Engineer: What is the target, and what are we starting from?

Analyst: The target is a peptidase from Enterobacterales, and the sequence shown may be only one domain of it. The binder is a minibinder of 84 residues.

Engineer: Here are both chains.
Target sequence: MAFQSPASNYAEKRIDFANLVSLSPHSTYVWECTSDYPACGILKGSLLAVDRSLLPKHGNLVIASVHDELVIRRLLLTPAPALQTLTGKCIITPIKEGNESPIWGVIAYALTDLAGLGFSQIESTALDLPNE
Starting binder sequence: SLPKKLLEEEFNYEKVEELDLGGDFYLKVEDNTVYLYKGNELLLFADIDEIESNGEVEYETEEYDMYAEADKEEGTIIIRVYEN

Predicted complex (target, then binder):
């Protein structure tokens, strides 16, 4: 039996990335990231799928309101609810119980352009994230 | 207006389990984590390894700006609390 190349197998399957992810179009927004977060696989220009219907869990990356600005943070739930910066100075912002949740949405996926090809016409509900 | 300093405390995190700091401030060390309370309110929590790794961790609330700084040579942590 002859060995077939890996490329031959992929061409036969015709994989569409849009079919590989679970996106809820009614609750998912596309944001363009304006900063680098390489430890999270997110670079400047990455597209973020932000789902406002997801229940935030410990360790999720979220879009949250801090000082009346929407920013990217990591959610901590243990030992107590808080938001943590991803890069730069480590800044912890506790979430006070009884207050309205500061979380706007959960970052479900990131699409990062590693080859510099750019993205086709994608309407993004972009919030320019501050450089941290 | 200049921030008002409410607390500055240095302690050896390997020797201390609990400290009454006065002014209704209370500190506990449990599971490699520092907890600072004012009355029954938890003001900050800090993983000691994270403080040492960053050198300093800042905690921002509406009422306070707080800092935890590690002195690895002395095996201590310095907690500072300022009123906004």
């Amino acid at each position: 039996m002859a060995f077939q190349s890996p490329a031959s197998n992929y061409a036969e399957k015709r994989i569409d990335f849009a079919n590989l992810v679970s996106l809820s179009p009614h609750s998912t927004y596309v944001w363009e990231c304006t900063s680098d977060y390489p430890a999270c696989g997110i670079l400047k220009g990455s597209l973020l799928a932000v789902d406002r219907s997801l229940l935030p869990k410990h360790g999720n990356l979220v879009i949250a309101s801090v000082h009346d600005e929407l920013v990217i943070r990591r959610l901590l739930l243990t030992p107590a609810p808080a938001l943590q910066t991803l890069t730069g100075k480590c800044i912890i912002t506790p979430i006070k119980e009884g207050n309205e949740s500061p979380i706007w949405g959960v970052i479900a996926y990131a699409l990062t352009d590693l080859a510099g090809l750019g993205f086709s016409q994608i309407e993004s509900t972009a919030l320019d994230l501050p450089n941290e | 207006s200049l921030p008002k300093k409410l607390l500055e405390e240095e302690f050896n995190y390997e020797k201390v389990e609990e400290l009454d700091l006065g002014g209704d401030f209370y500190l506990k060390v449990e599971d490699n984590t520092v907890y600072l309370y004012k009355g029954n309110e938890l003001l900050l929590f800090a993983d000691i390894d994270e403080i040492e790794s960053n050198g300093e961790v800042e905690y921002e609330t509406e009422e306070y700006d707080m800092y935890a700084e590690a002195d690895k040579e002395e095996g201590t942590i310095i907690i500072r609390v300022y009123e906004n």
Where on the target does the binder sit?

Analyst: On a mostly hydrophobic face with a few polar spots. The target's strands supply Leu76, Ala82, Gln84, Ile91, Ile92, Thr93 and Pro94, and its loops supply Thr78, Pro79, Ala80, Cys90 and Lys96. In the starting design, the binder's Tyr35 and Phe45 lie against Pro79, with Phe45 also reaching Leu76, Ala80 and Ala82. Binder Glu50 hydrogen-bonds to Gln84, and Asn54 touches Cys90. The binder's sixth strand, residues 56 to 60, runs along Cys90, Ile91 and Ile92, held partly by backbone hydrogen bonds from Glu58 and Glu60. Thr61 then meets Pro94.

Engineer: How firm is all this?

Analyst: Both the structures and the binding effects are computed from models, and no experiment has tested them.

Engineer: The first trial combines K4R, T33I, E58V and Y59F. Positions 4 and 33 have no steady target contact, while 58 and 59 are neighbors on strand six. What happens?

Analyst: Predicted affinity increases, plainly though not hugely, so all four swaps are carried forward. Val58 keeps the backbone hydrogen bonds to Cys90 and Ile92, and its side chain now rests on the target's Ile91. Phe59 stays against Ile92, as Tyr59 did. Phe45 loses Leu76. A likely reason is that an uncharged side chain suits Ile91 better than glutamate does, but the four swaps came together and none can take the credit alone.

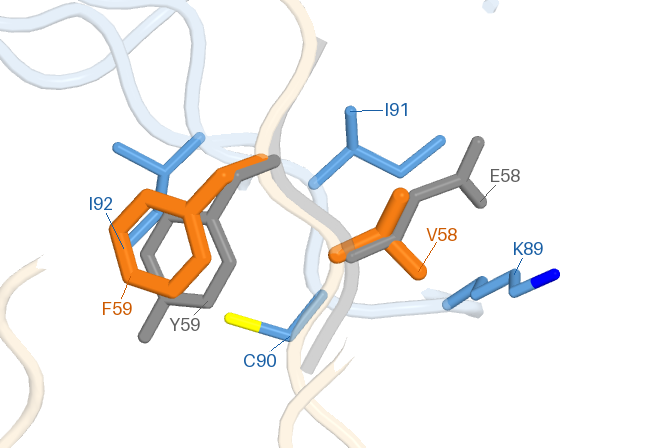
E58V and Y59F near the target's Lys89, Cys90, Ile91 and Ile92, with the old side chains in gray, the new ones in orange and the target's residues in blue. Dashes in these pictures mark polar contacts in a single prediction; the text counts only contacts that most of the models share.

Engineer: Next are Y35E, on strand four against Pro79, and L43I, on strand five with no steady target contact. What does this pair do?

Analyst: It brings a large increase in predicted affinity, and both swaps join the working design. Glu35 still touches Pro79, just as Tyr35 did. The gains appear elsewhere: Leu42 now meets Pro79, Phe59 extends to Pro94, and the binder's Glu62 forms a salt bridge with the target's Lys96. Val58 gives up Ile91. The new pairing of opposite charges probably helps, though the contacts don't show which swap brings it about.

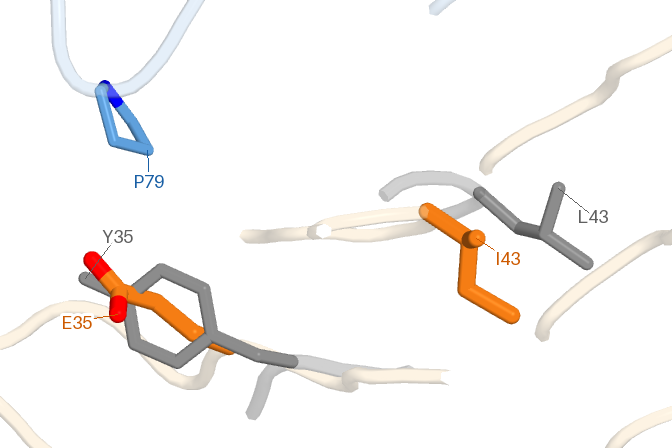
Y35E and L43I near the target's Pro79.

Engineer: Now V57L and F59I, both on strand six. Val57 touches Cys90 and Ile92, and Phe59 covers Ile92 and Pro94. Does the trade hold up?

Analyst: Predicted affinity decreases sharply, and the working design stays as it was. The model no longer settles on a reliable placement for the binder, so the new side chains have no contacts worth reading. Isoleucine lacks the aromatic ring that phenylalanine lays on Ile92 and Pro94, which may be part of the problem. Leucine at 57 could equally be at fault.

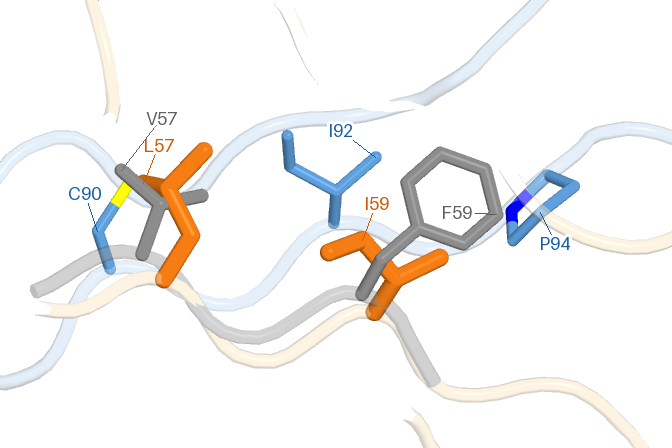
V57L and F59I near the target's Cys90, Ile92 and Pro94.

Engineer: This trial pairs N54G, on the helix where Asn54 touches Cys90, with F59Y, which restores the starting residue at 59. How does it fare?

Analyst: Much worse: predicted affinity decreases by a large margin, so neither swap is kept. Again the binder has no dependable modeled position. Glycine has no side chain to offer Cys90, which may explain part of the loss. The tyrosine adds a polar hydroxyl at a greasy spot, but this trial can't separate the two effects.

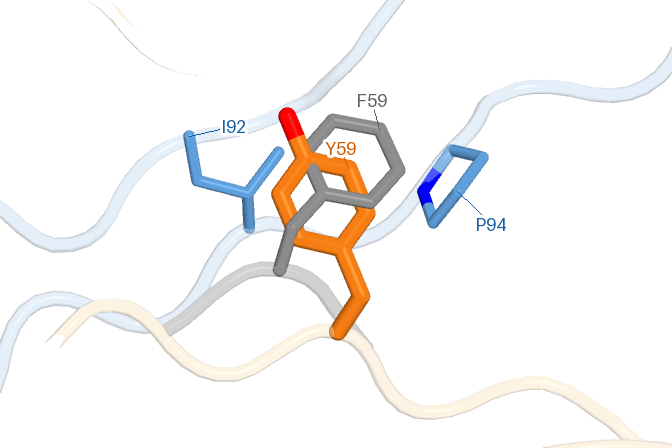
F59Y near the target's Ile92 and Pro94.

Engineer: Four swaps now: F45L on strand five, E56D and F59I on strand six, and E62L in the loop after it. Phe45 touches Pro79 and Ala80, Glu56 only grazes Cys90, and Glu62 pairs with Lys96. What is the outcome?

Analyst: A steep fall. Predicted affinity decreases, the modeled placement becomes unreliable, and the working design is unchanged. Two aromatic rings disappear at once, and leucine at 62 can't form a salt bridge with Lys96. Any of these losses could contribute, and the trial doesn't rank them.

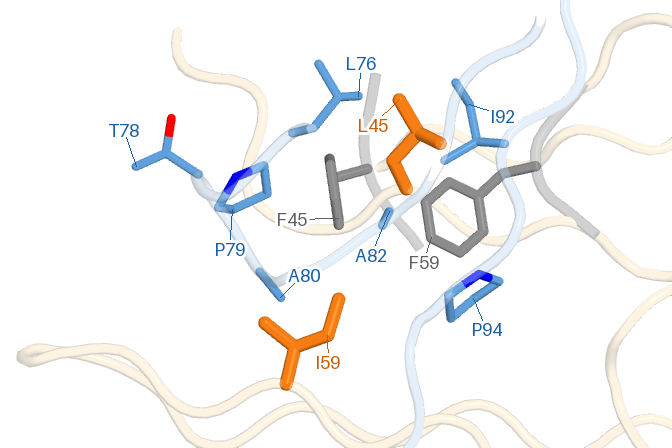
F45L and F59I near the target's Leu76, Thr78, Pro79, Ala80, Ala82, Ile92 and Pro94.

Engineer: Consider F45I with E60Q. Glu60 sits on strand six, where it touches Ile91 and makes a backbone hydrogen bond to Ile92. Does the milder change at 60 matter?

Analyst: Together they cost a lot: predicted affinity decreases strongly, and the pair is dropped. This time the pose is readable. Gln60 keeps both of Glu60's contacts, while Ile45 holds Pro79 but loses Ala80. Around them, Glu35 and Leu42 come away from Pro79 and Phe59 from Pro94, although Val58 gains Ile91. The smaller, non-aromatic side chain at 45 is a plausible cause, but the lost charge at 60 can't be ruled out.

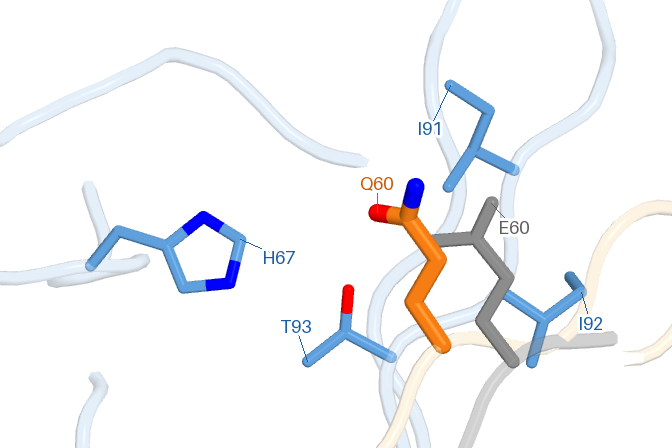
E60Q near the target's His67, Ile91, Ile92 and Thr93.

Engineer: The next trial has L42R, at a strand-five residue resting on Pro79, and V58M, where the backbone bonds to Cys90 and Ile92. What follows?

Analyst: Predicted affinity decreases heavily, and the working design stands. No trustworthy pose remains to show what Arg42 or Met58 would touch. Placing a positive charge where leucine met Pro79 is a likely mismatch, while methionine's share stays unknown.

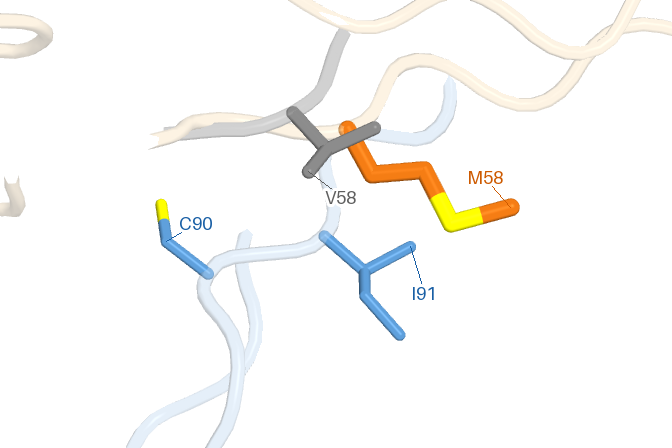
V58M near the target's Cys90 and Ile91.

Engineer: I33L changes a strand-four residue that now touches Pro79, and E60R reverses the charge at 60. Is that tolerated?

Analyst: No, the predicted affinity decreases by a wide margin, and neither swap is kept. The model can't place this variant with confidence. I33L is a subtle change of shape, so the charge reversal at 60 looks the likelier culprit, though that is only an inference.

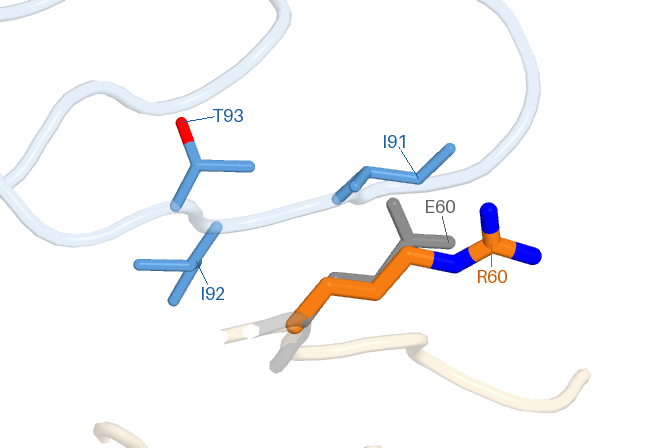
E60R, laid onto the earlier design's pose, near the target's Ile91, Ile92 and Thr93.

Engineer: Here come E35D, E50Y, V57E and V58F. Glu50, on the helix, hydrogen-bonds to Gln84 and has a salt bridge with Arg74 in the working design. What do the predictions say?

Analyst: They show a large drop: predicted affinity decreases, and the working design is retained. The binder's placement is lost as well. Tyrosine can't replace the charge that Glu50 offers Arg74, and glutamate at 57 puts a charge beside Cys90 and Ile92. Either could hurt, and the remaining two swaps can't be excused.

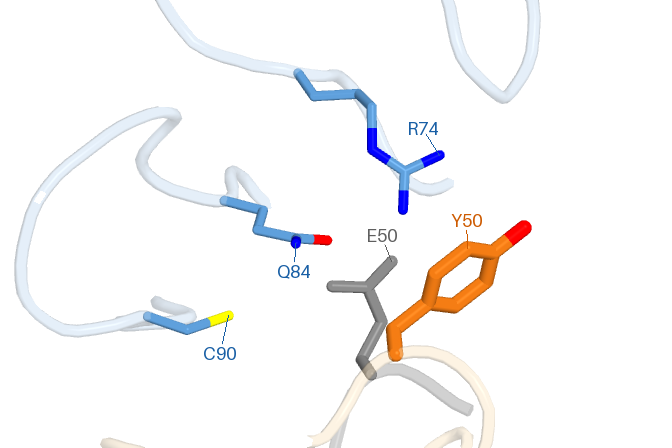
E50Y, laid onto the earlier design's pose, near the target's Arg74, Gln84 and Cys90.

Engineer: F45L returns, now with E56W, V58G and F59V. Three of the four are on strand six. Does this set do any better?

Analyst: It doesn't. Predicted affinity decreases greatly, with no dependable pose, and nothing is carried forward. Phe45 and Phe59 are both replaced by smaller side chains without a ring, which probably weakens the cover over the target's hydrophobic patches. Tryptophan at 56 and glycine at 58 add further uncertainty.

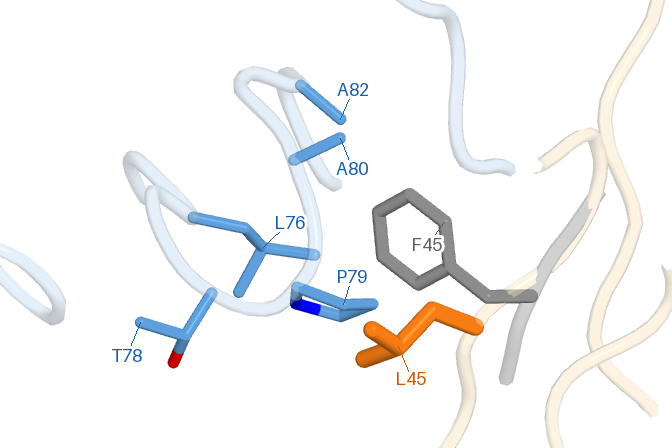
F45L, laid onto the earlier design's pose, near the target's Leu76, Thr78, Pro79, Ala80 and Ala82.

Engineer: L44M on strand five and A70I on strand seven are both away from the target, with no steady contact. Can they matter?

Analyst: They can, it seems: predicted affinity increases plainly, and both swaps enter the working design. Neither new side chain touches the target. The one gain is indirect, as Phe45 regains Leu76. The swaps may subtly change how the binder presents its strands, but the contacts don't prove it.

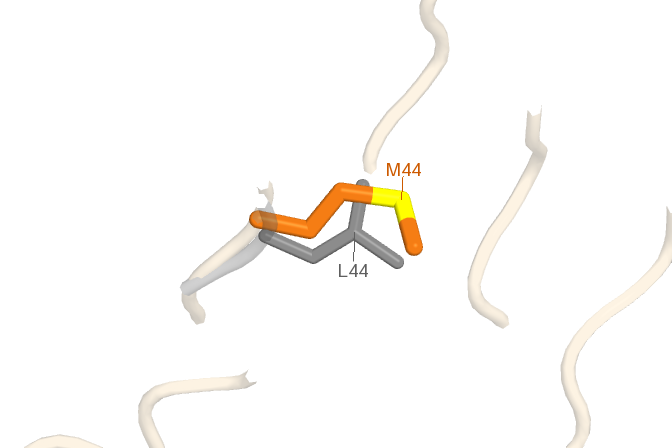
L44M, with no target residue close enough to be drawn.

Engineer: Next, N40D in a loop and D47H at strand five. Neither original residue has a steady target contact. What changes?

Analyst: Predicted affinity decreases sharply, so the working design keeps Asn40 and Asp47. Yet His47 gains a hydrogen bond from its side chain to the backbone of Thr78, Val58 touches Lys89, and Glu60 hydrogen-bonds to Thr93. Against that, Asn54 loses Cys90. That single loss hardly seems enough to account for so large a fall, and the contacts leave it largely unexplained.

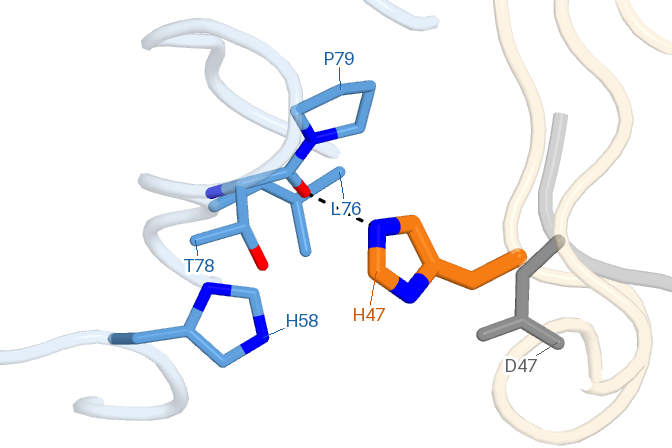
D47H near the target's His58, Leu76, Thr78 and Pro79.

Engineer: D47H is tried again, this time with I51L, a helix residue without steady target contact. Is the result different?

Analyst: Only in degree. Predicted affinity decreases, clearly but less severely, and the swaps are set aside. His47 makes the same hydrogen bond to Thr78's backbone, and Val58 regains Ile91. No contact is lost, so the listed contacts don't explain the decline. An added hydrogen bond is evidently no guarantee of a better prediction.

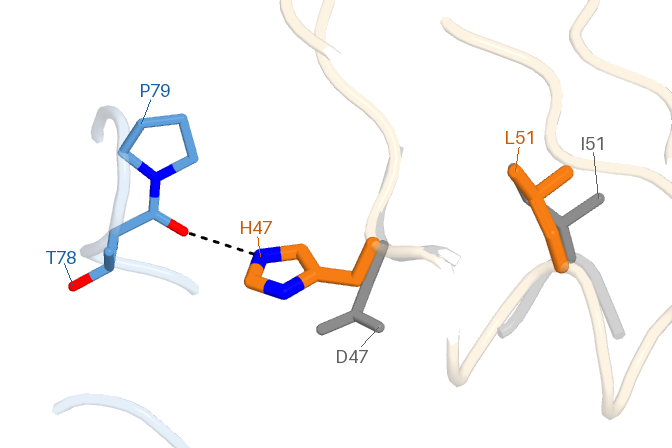
D47H and I51L near the target's Thr78 and Pro79.

Engineer: E50D shortens the helix's acidic side chain, and F59L removes the ring at 59. Do the contacts survive?

Analyst: Predicted affinity decreases markedly even though they mostly do, and the working design is unchanged. Asp50 still hydrogen-bonds to Gln84, and Leu59 still touches Ile92 and Pro94. Phe45, however, loses Leu76 and Ala82. Leucine's lack of an aromatic ring may make its contacts less valuable, but the shorter acid could also contribute.

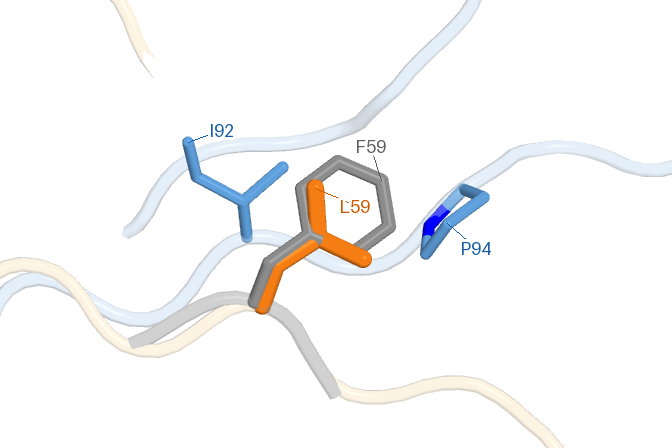
F59L near the target's Ile92 and Pro94.

Engineer: Now E50R, N54Q, V57N and F59H, which change two helix positions and two on strand six. What is predicted?

Analyst: Another large decrease in predicted affinity, and none of the four is adopted. The model finds no reliable pose. Asparagine and histidine are more polar than the valine and phenylalanine they replace, a poor match for Ile92. Arg50 also reverses the charge at its position, so the blame can't be assigned to one swap.

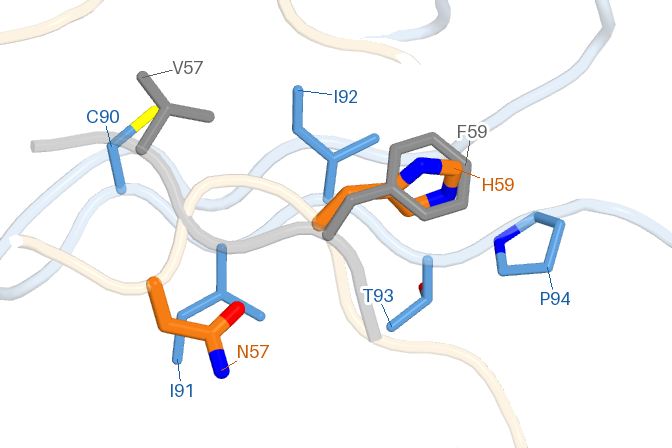
V57N and F59H, laid onto the earlier design's pose, near the target's Cys90, Ile91, Ile92, Thr93 and Pro94.

Engineer: K5L, N40D, V58Q and F59Y come together. Positions 5 and 40 lack steady target contact. How does this combination score against the working design?

Analyst: Far below it: predicted affinity decreases substantially, and the swaps are rejected. Oddly, the recorded contacts are intact. Gln58 keeps the backbone bonds to Cys90 and Ile92, and Tyr59 still meets Ile92 and Pro94. Extra polarity at 58 and 59 may be unfavorable there, but the contacts alone don't explain the drop.

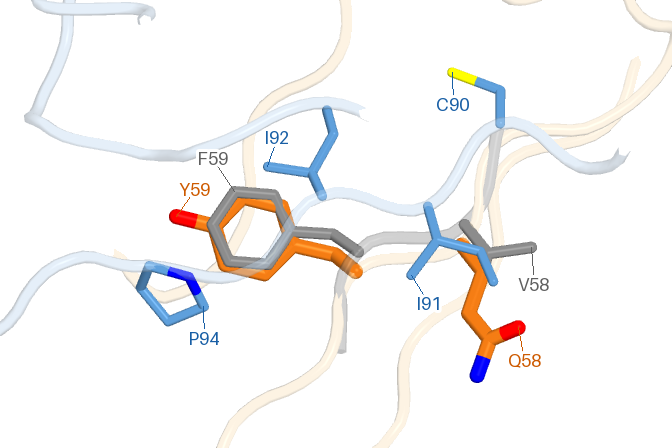
V58Q and F59Y near the target's Cys90, Ile91, Ile92 and Pro94.

Engineer: Which design is best overall, then?

Analyst: The one formed when L44M and A70I joined the earlier gains. It carries K4R, T33I, Y35E, L43I, L44M, E58V, Y59F and A70I, and its predicted affinity is far above the start's.
Final binder sequence: SLPRKLLEEEFNYEKVEELDLGGDFYLKVEDNIVELYKGNELIMFADIDEIESNGEVVFETEEYDMYAEIDKEEGTIIIRVYEN

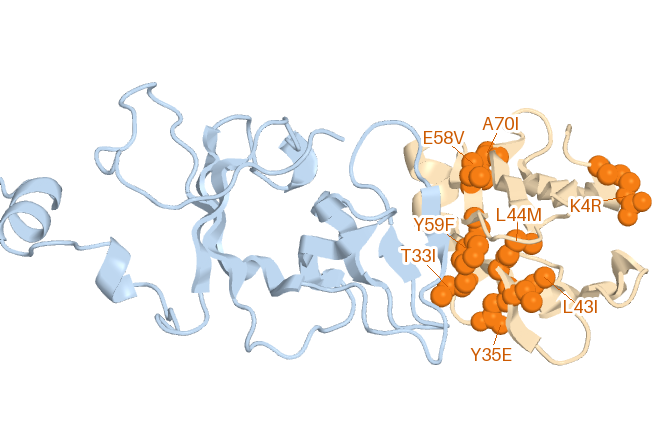
The whole final complex, with the target in pale blue, the binder in pale orange and the side chains that differ from the start as orange spheres.

Engineer: What does this target want from a binder?

Analyst: The predictions favor a hydrophobic surface with acidic groups at its edges. Phe45 covers Leu76, Pro79, Ala80 and Ala82, with Ile33 and Leu42 adding to the contact at Pro79. Phe59 covers Ile92 and Pro94. Keep an aromatic ring at 45 and 59, since every smaller aliphatic replacement came with a decrease. At 59, phenylalanine looks safer than tyrosine or histidine.

Engineer: And the rest of strand six?

Analyst: Keep valine at 57, against Cys90 and Ile92, and at 58, where the backbone bonds to the same two residues. Larger, polar or charged replacements fared badly at both, as did glycine at 58. Glu60 should stay, as glutamine and arginine both accompanied losses. On the helix, Glu50 serves Gln84 and Asn54 serves Cys90. At the far edge, Glu62 suits Lys96.

Engineer: What should a designer avoid?

Analyst: Avoid positive charge at 42, 50 and 60, and don't chase a hydrogen bond through His47, which was present in two declines. Positions away from the target deserve care too, because they accompanied both gains and losses. Nearly all these swaps were tested in company, so each lesson is a leaning, not a proven single-residue effect.